Interviewer: The most distinctive residue at this site is an arginine on a helix, among other charged side chains and beside a strand. The target is a Dabb family protein from Pseudonocardia sp., and the binder is a nanobody, numbered sequentially along its chain.

The target sequence: MIQHMVMMKFAASADAAQRAECVRRMAALPEQIDFLKDYDVGVDELNIATSWDVGMLIRFESMEQLTEFRDHPAHRSAQQYSMPYIASMASVDFELASAPAH

The starting nanobody: QVQLVESGGGLVQAGDSLRLSCAASGRHFRNYEMGWFRQALGKEREFVAVILGVTGTTYYTDSVKGRFTISRDNAKNTVYLQMNSLKPEDTAVYYCARINAPSISELNRPENVAYWGQGTQVTVSS

The predicted pose of the binder on its target:
């Protein structure tokens, strides 16, 4: 089981409607990509100096499945839409040490 | 496959309040746009309100702004429509909807609804 974690900051030029559309498109991916089961997207609620704007937590059964997600047309389309509105992105991917839930 | 089940409709008098509920099935409820449409006798189905997944941003048709409030409870997979200061013009069948639109500006179009509920009648007498 692979944990995929992403954090994003919006560009200062992105207005509220643009930010909402970015998040909406990210949130819709499980309907378009059938293997997305453990898929969480959230907007920051703390709003302090160290806060980023959007977080994603996605679990994959394998690194192959993560690659399939990254290359999926639906993911690329959402990423292409969001690209002009994202100032920064960071990610980390690691294997979970515990047995996956049934 | 998503199922949407509305409840809470009824007959009330002008000025009264009603709360509609819609229980949704399926995974990732908190990610999806959920909305309410209505259809009065002899009219086309029209947009009432939508709540975005994740952000919880809400949009309303002009005639209900300030009177109706859409909300959601992601733990219960349920969306609500609180209808205050009801008017005879609000009389309609109210439909819960899960919307799959290409953009936010198209969330109000019935053609972009992926799943409809069965509808619940709201009748407001003067």
């Amino acid at each position: 089981m692979i944990q995929h974690m992403v954090m994003m900051k919006f560009a200062a030029s992105a207005d509220a409607a643009q930010r909402a559309e970015c998040v909406r498109r990210m949130a819709a991916l499980p309907e378009q990509i059938d293997f997305l089961k453990d898929y969480d997207v959230g907007v920051d609620e703390l709003n302090i100096a160290t806060s980023w704007d959007v977080g994603m937590l996605i679990r994959f059964e394998s690194m192959e499945q993560l690659t399939e997600f990254r290359d999926h047309p639906a993911h690329r389309s959402a990423q292409q839409y969001s690209m002009p509105y994202i100032a920064s992105m960071a990610s980390v991917d690691f294997e979970l040490a515990s047995a996956p839930a049934h | 496959q998503v199922q949407l089940v509305e409840s809470g409709g009824g007959l009330v008098q002008a000025g009264d309040s009603l709360r509609l509920s819609c229980a949704a099935s399926g995974r990732h409820f908190r990610n999806y746009e959920m909305g309410w449409f209505r259809q009065a006798l002899g009219k086309e189905r029209e947009f009432v309100a939508v709540i975005l997944g994740v952000t919880g941003t809400t949009y309303y048709t002009d005639s209900v702004k300030g009177r109706f409030t859409i909300s959601r409870d992601n733990a219960k997979n349920t969306v609500y429509l609180q209808m205050n200061s009801l008017k005879p013009e609000d009389t309609a069948v109210y439909y819960c909807a899960r919307i799959n639109a290409p953009s936010i500006s198209e969330l109000n179009r019935p053609e972009n609804v992926a799943y409809w509920g069965q509808g619940t009648q709201v009748t407001v007498s003067s």

How much of what follows is measured?

Designer: None of it: no binder here has been made or tested, and both structures and binding effects are computed. The starting nanobody has no reliable modelled position on the target. Each trial makes a mutation in the best design so far and is compared with that design.

Interviewer: What is the expected binding outcome of L52S, in CDR2?

Designer: Binding is predicted to diminish, so Leu52 stays. Serine replaces a hydrophobic side chain with a small polar one, but neither version docks convincingly, so contacts cannot explain the difference.

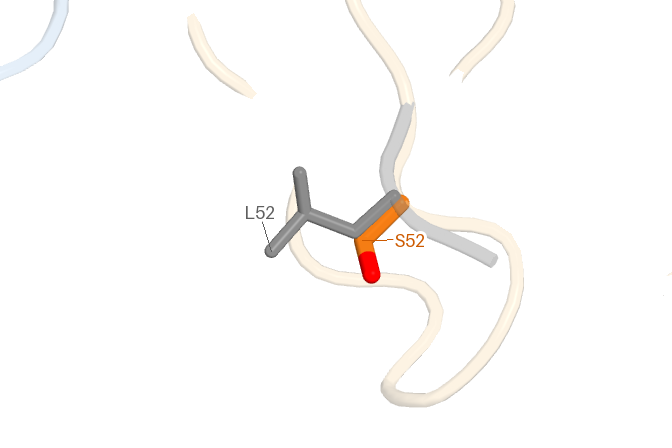
L52S, with the old binder laid onto the new pose and no target residue near enough to draw; close-ups show the old side chain in gray, the new in orange and target residues in blue. In every panel, a dashed line is a polar contact in that particular model; a bond that most other predictions lack is treated as absent in the text.

Interviewer: How would you characterise R27H, in CDR1?

Designer: Neutral: predicted binding is about the same, and Arg27 remains. Histidine is shorter and mostly uncharged, but with the placement still uncertain, this says little about what the position needs.

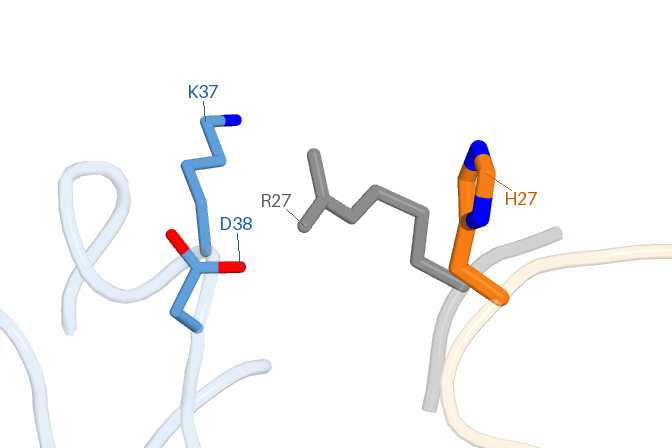
R27H, with the target's Lys37 and Asp38.

Interviewer: Would the G56R variant bind better or worse?

Designer: Better, by prediction, and it becomes the best design so far. With glycine at this CDR2 position the nanobody has no dependable placement. Now it has one, in which Arg56 forms a salt bridge with the target's Glu45. A long, positive side chain reaching an acidic partner may help settle the orientation.

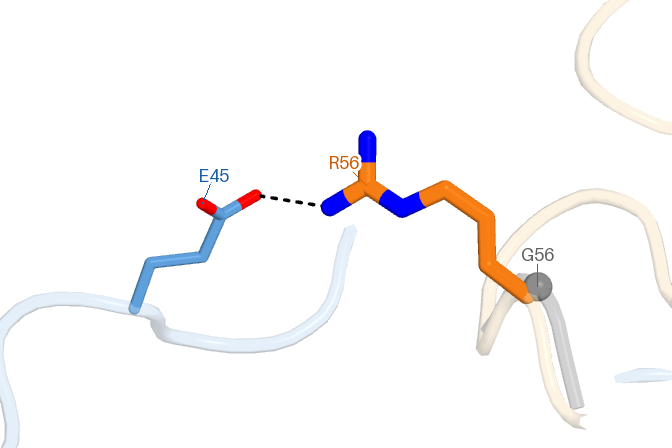
G56R, with the target's Glu45.

Interviewer: What consequence does H28F have, in CDR1?

Designer: Predicted binding becomes stronger, and the mutation is carried forward. His28 lies against the target's Pro30 and Lys37 and hydrogen-bonds to the backbone of Leu36 and Lys37. Phenylalanine gives up those bonds, keeps the packing and also reaches the target's Tyr39. I infer that this patch suits a nonpolar ring more than a polar one.

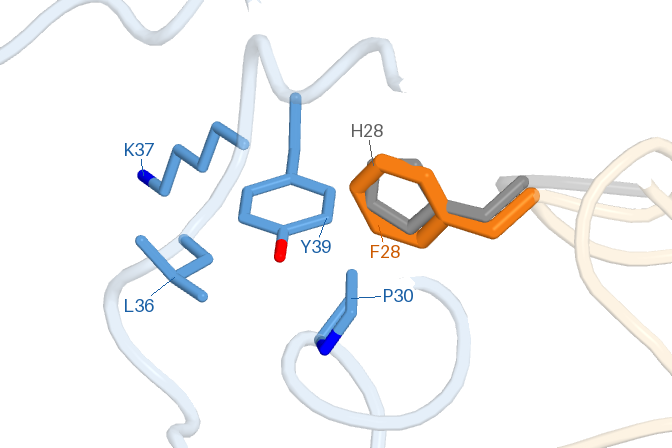
H28F, with the target's Pro30, Leu36, Lys37 and Tyr39.

Interviewer: What do you expect from S103R, in CDR3?

Designer: Predicted binding is much diminished, so Ser103 stays. The serine only grazes the target's Glu21, Arg24 and Arg25, and with arginine there the complex loses its reliable placement. A bulky positive group beside the target's own arginines plausibly brings crowding and repulsion.

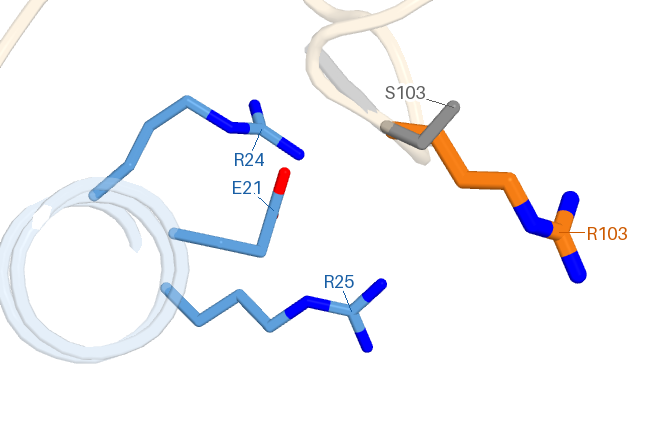
S103R, with the variant laid onto the earlier design's pose near the target's Glu21, Arg24 and Arg25.

Interviewer: How would you describe the effect of R98K, at the base of CDR3?

Designer: Very favourable: computed binding improves greatly, making this the best design so far. Both arginine and lysine form a salt bridge with the target's Glu31. The new contact is elsewhere, a salt bridge from the binder's Arg27 to the target's Asp38. Perhaps the slimmer lysine lets the neighbouring CDR1 sit better, though the contacts do not establish that.

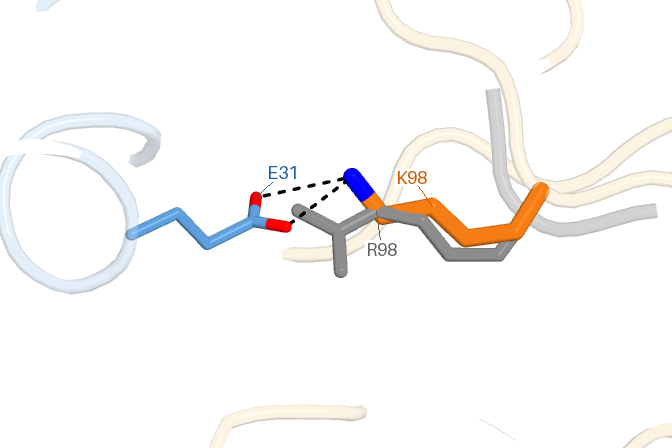
R98K, with the target's Glu31.

Interviewer: Would V54G, in CDR2, bind better or worse than that design?

Designer: Far worse in the prediction, so Val54 is retained. It nestles against the target's Val23, Val41 and Gly42, where helix meets strand. With glycine, no trustworthy docking remains. The valine probably serves as a hydrophobic anchor, and glycine may also loosen the loop.

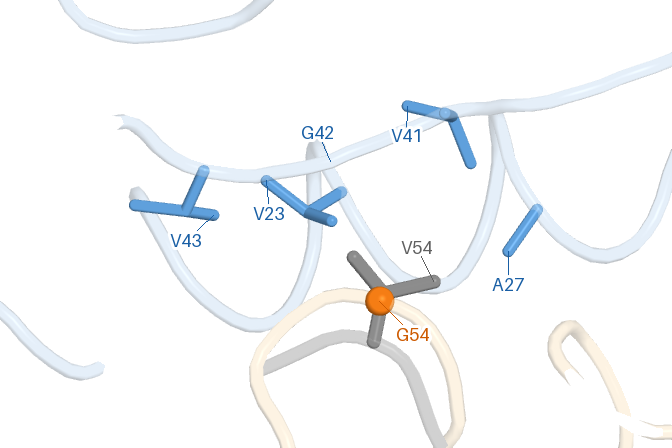
V54G, with the target's Val23, Ala27, Val41, Gly42 and Val43.

Interviewer: What does T55A, next door, do to binding?

Designer: Binding is predicted to weaken, and Thr55 stays. Threonine rests against the target's Val23, whereas alanine touches Ala20 instead. The branched side chain seems to fill this nonpolar stretch of helix better than a lone methyl group.

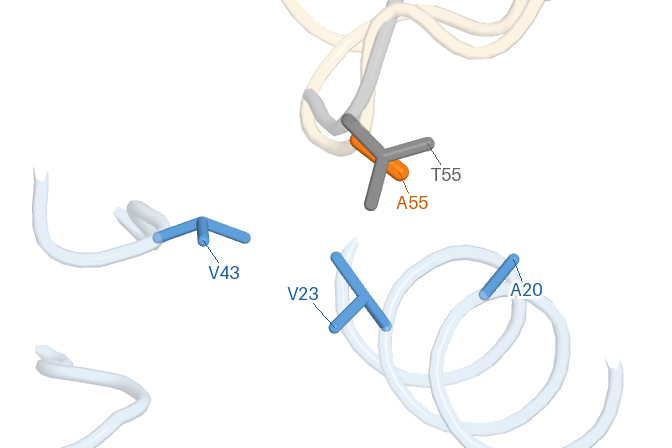
T55A, with the target's Ala20, Val23 and Val43.

Interviewer: What is the likely outcome of E33D, in CDR1?

Designer: Binding is predicted to improve, and Asp33 joins the best design so far. Glutamate and aspartate each lie against the target's Arg24 and form a salt bridge with it, so the contacts alone do not explain the gain. The shorter side chain may hold its charge at a better distance, with less flexibility to lose on binding.

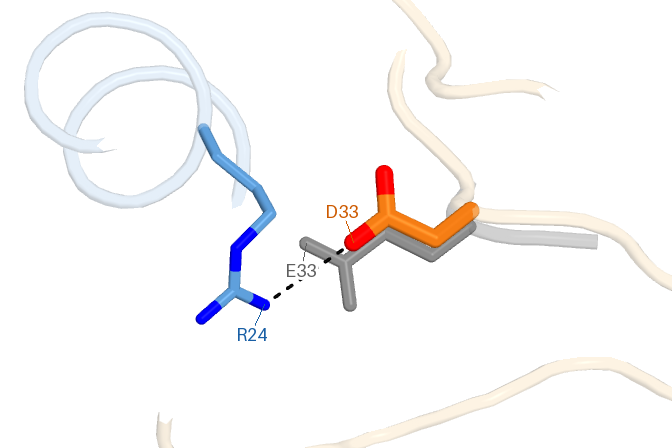
E33D, with the target's Arg24.

Interviewer: How do you characterise R30K, in the same loop?

Designer: Neutral: modelled binding is essentially unaltered, and Arg30 stays. Either side chain forms a salt bridge with Asp40 on the target's strand. That acid appears content with either positive group.

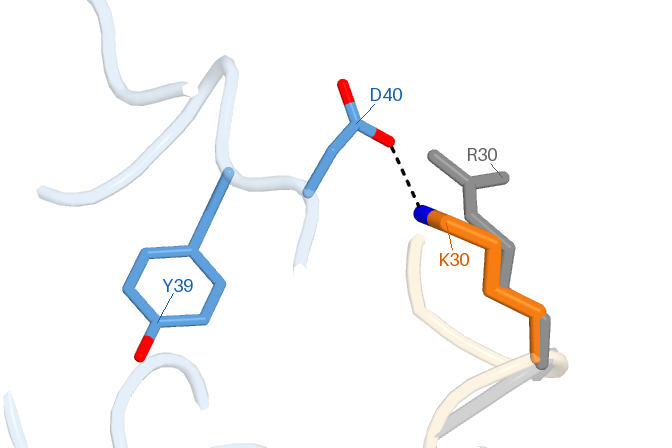
R30K, with the target's Tyr39 and Asp40.

Interviewer: Would L52Y bind better or worse than the best design so far?

Designer: It is predicted to be far worse, and is dropped. Leu52 now lies against the target's Arg24, while tyrosine contacts Ala20 instead. CDR3 is affected too: the binder's Pro102 loses its backbone hydrogen bond to Arg24, and its Ile104 loses contact with Ala20. The large ring probably displaces its neighbours. Since serine also fared worse, a medium-sized hydrophobic residue seems the best fit.

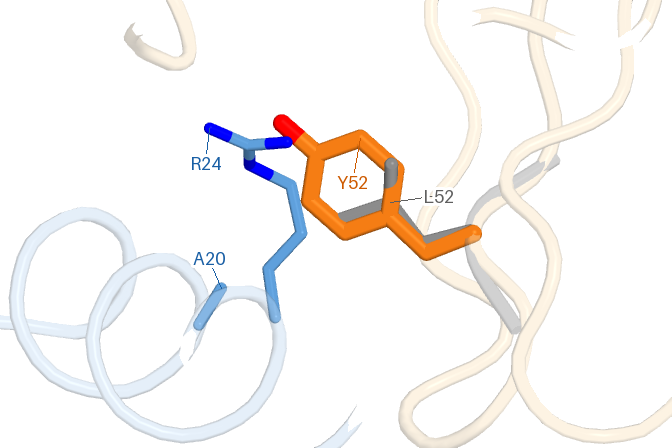
L52Y, with the target's Ala20 and Arg24.

Interviewer: What follows from N100G, in CDR3?

Designer: Predicted binding hardly changes, so Asn100 remains. The asparagine just brushes the target's Glu31, and glycine makes no lasting contact. That light touch apparently contributes little.

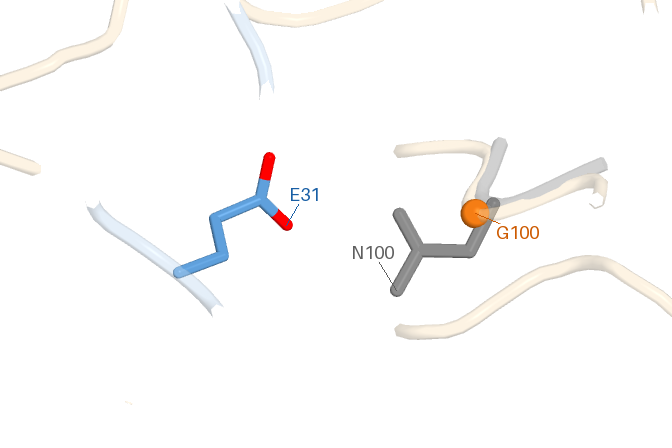
N100G, with the target's Glu31.

Interviewer: What is the expected outcome of A101E?

Designer: Binding is expected to diminish greatly, and Ala101 stays. The backbone hydrogen bond from this position to the target's Arg24 survives, but other contacts go: the binder's Thr55 leaves Val23, its Pro102 loses a backbone hydrogen bond to Arg25, and its Ile104 stops packing against Glu21. An acid near arginine sounds attractive, yet I suspect this spot cannot accommodate a larger, charged group.

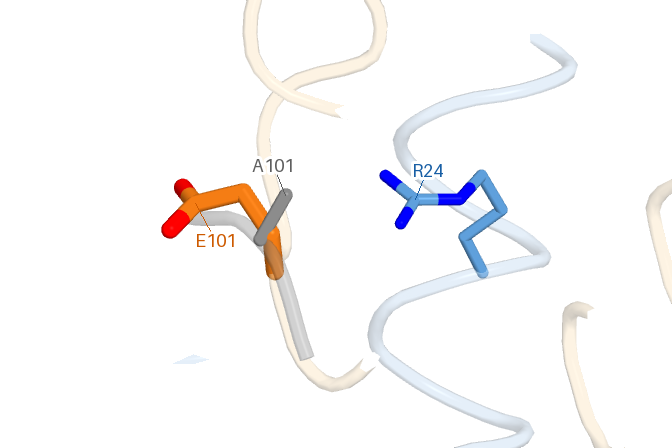
A101E, with the target's Arg24.

Interviewer: How would you describe S105D, further along CDR3?

Designer: Neutral: computed binding is about the same, and Ser105 is kept. Neither serine nor aspartate touches the target consistently, so the added charge presumably has nothing to act on.

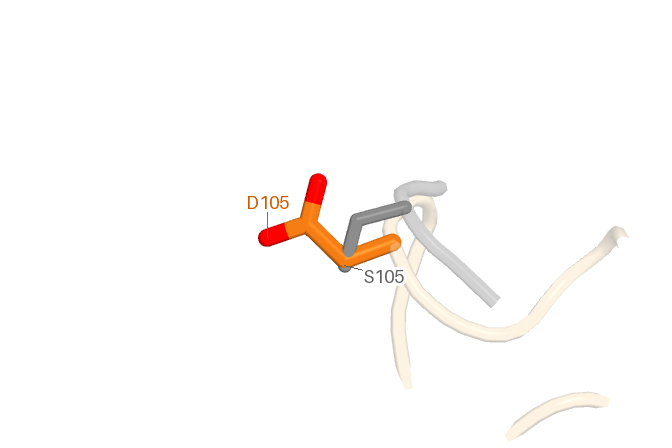
S105D, with no target residue near enough to draw.

Interviewer: Would S103N bind better or worse?

Designer: Neither; the prediction is about the same, so Ser103 stays. Serine skims the target's Glu21 and Arg24, while asparagine makes a hydrogen bond to Arg25. That bond may only repay the cost of taking polar groups out of water. Set beside the arginine variant, this suggests the position tolerates modest, uncharged side chains.

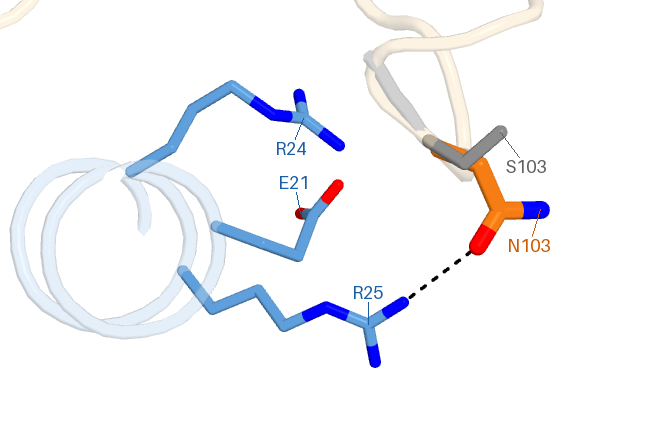
S103N, with the target's Glu21, Arg24 and Arg25.

Interviewer: What consequence does A101D have?

Designer: Predicted binding becomes much weaker, and alanine again stays. The backbone hydrogen bond to the target's Arg24 persists, and the binder's Ile104 even gains contact with that arginine, so the contacts do not account for the loss. Both acids fare badly here, which suggests a problem with size or with burying a negative charge, though these trials cannot separate the two.

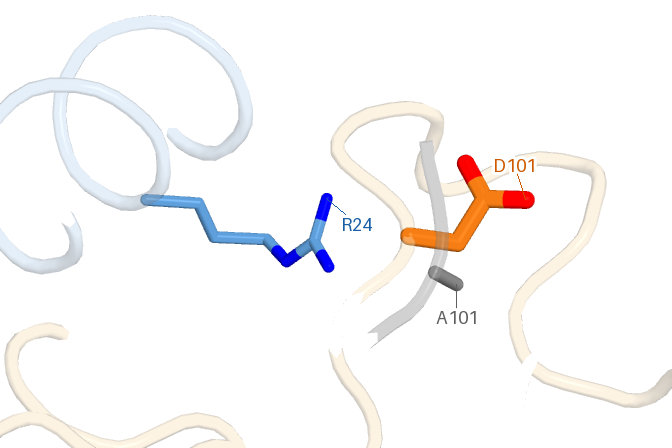
A101D, with the target's Arg24.

Interviewer: What do you expect from Y32R, in CDR1?

Designer: Computed binding is much diminished, so Tyr32 remains. Tyrosine lies against the target's Glu31, and arginine replaces that packing with a salt bridge. Glu31 already pairs with the binder's Lys98 in the best design so far, so another positive charge may add little while the broad aromatic surface is lost.

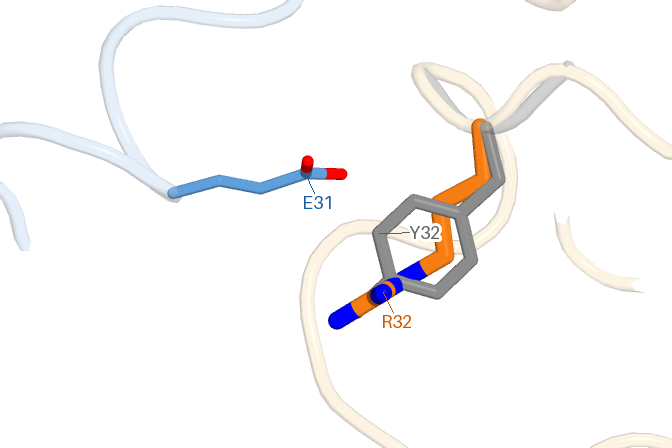
Y32R, with the target's Glu31.

Interviewer: How would you characterise I104F, in CDR3?

Designer: Unfavourable: modelled binding suffers, and Ile104 stays. Isoleucine fits against the target's Ala20 and Glu21, and its backbone hydrogen-bonds to Glu21. Phenylalanine keeps the bond but loses the packing. The flat ring apparently matches this helix surface less well than a branched side chain.

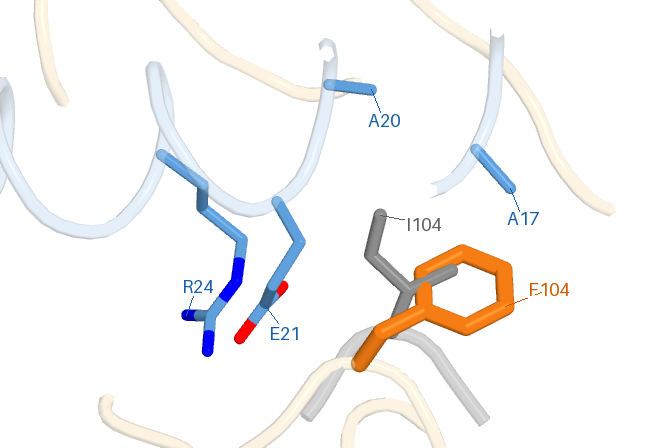
I104F, with the target's Ala17, Ala20, Glu21 and Arg24.

Interviewer: Which design comes out best overall?

Designer: The one carrying G56R, H28F, R98K and E33D. Its predicted binding is far better than the start's, and its modelled interface is confident. The salt bridge from Arg56 to the target's Glu45 is not among its final contacts, so that mutation's lasting role is uncertain.

The final sequence: QVQLVESGGGLVQAGDSLRLSCAASGRFFRNYDMGWFRQALGKEREFVAVILGVTRTTYYTDSVKGRFTISRDNAKNTVYLQMNSLKPEDTAVYYCAKINAPSISELNRPENVAYWGQGTQVTVSS

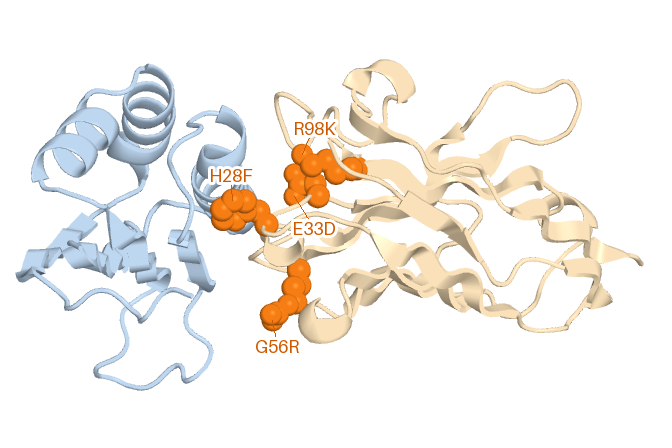
The whole final complex, with the target in pale blue, the binder in pale orange and the side chains that differ from the start as orange spheres.

Interviewer: So what does this target want from a binder?

Designer: The predictions favour a close fit around the target's Arg24. The binder offers it a short acid at 33, a leucine at 52 and backbone hydrogen bonds from Ala101 and Pro102, the latter also reaching Arg25.

They also favour well-sized packing residues: the binder's Val54 between helix and strand, Thr55 against Ala20 and Val23, and Ile104 against Ala20 and Glu21. In CDR1, they favour phenylalanine at 28 for the target's Pro30, Lys37 and Tyr39, and tyrosine at 32 for Glu31, while the binder's Asn31 contacts Ala27.

The target's acids pair with positive side chains: Glu31 preferably with lysine at 98, Asp40 with arginine or lysine at 30, and Asp38 with Arg27. Binder positions 100 and 105 tolerate the changes tried, as does 103 with asparagine.

The predictions argue against shrinking 52, 54 or 55, aromatic rings at 52 or 104, acids at 101, and arginine at 32 or 103. Around this helix, they favour preserving the fit over simply adding a charge or a hydrogen bond.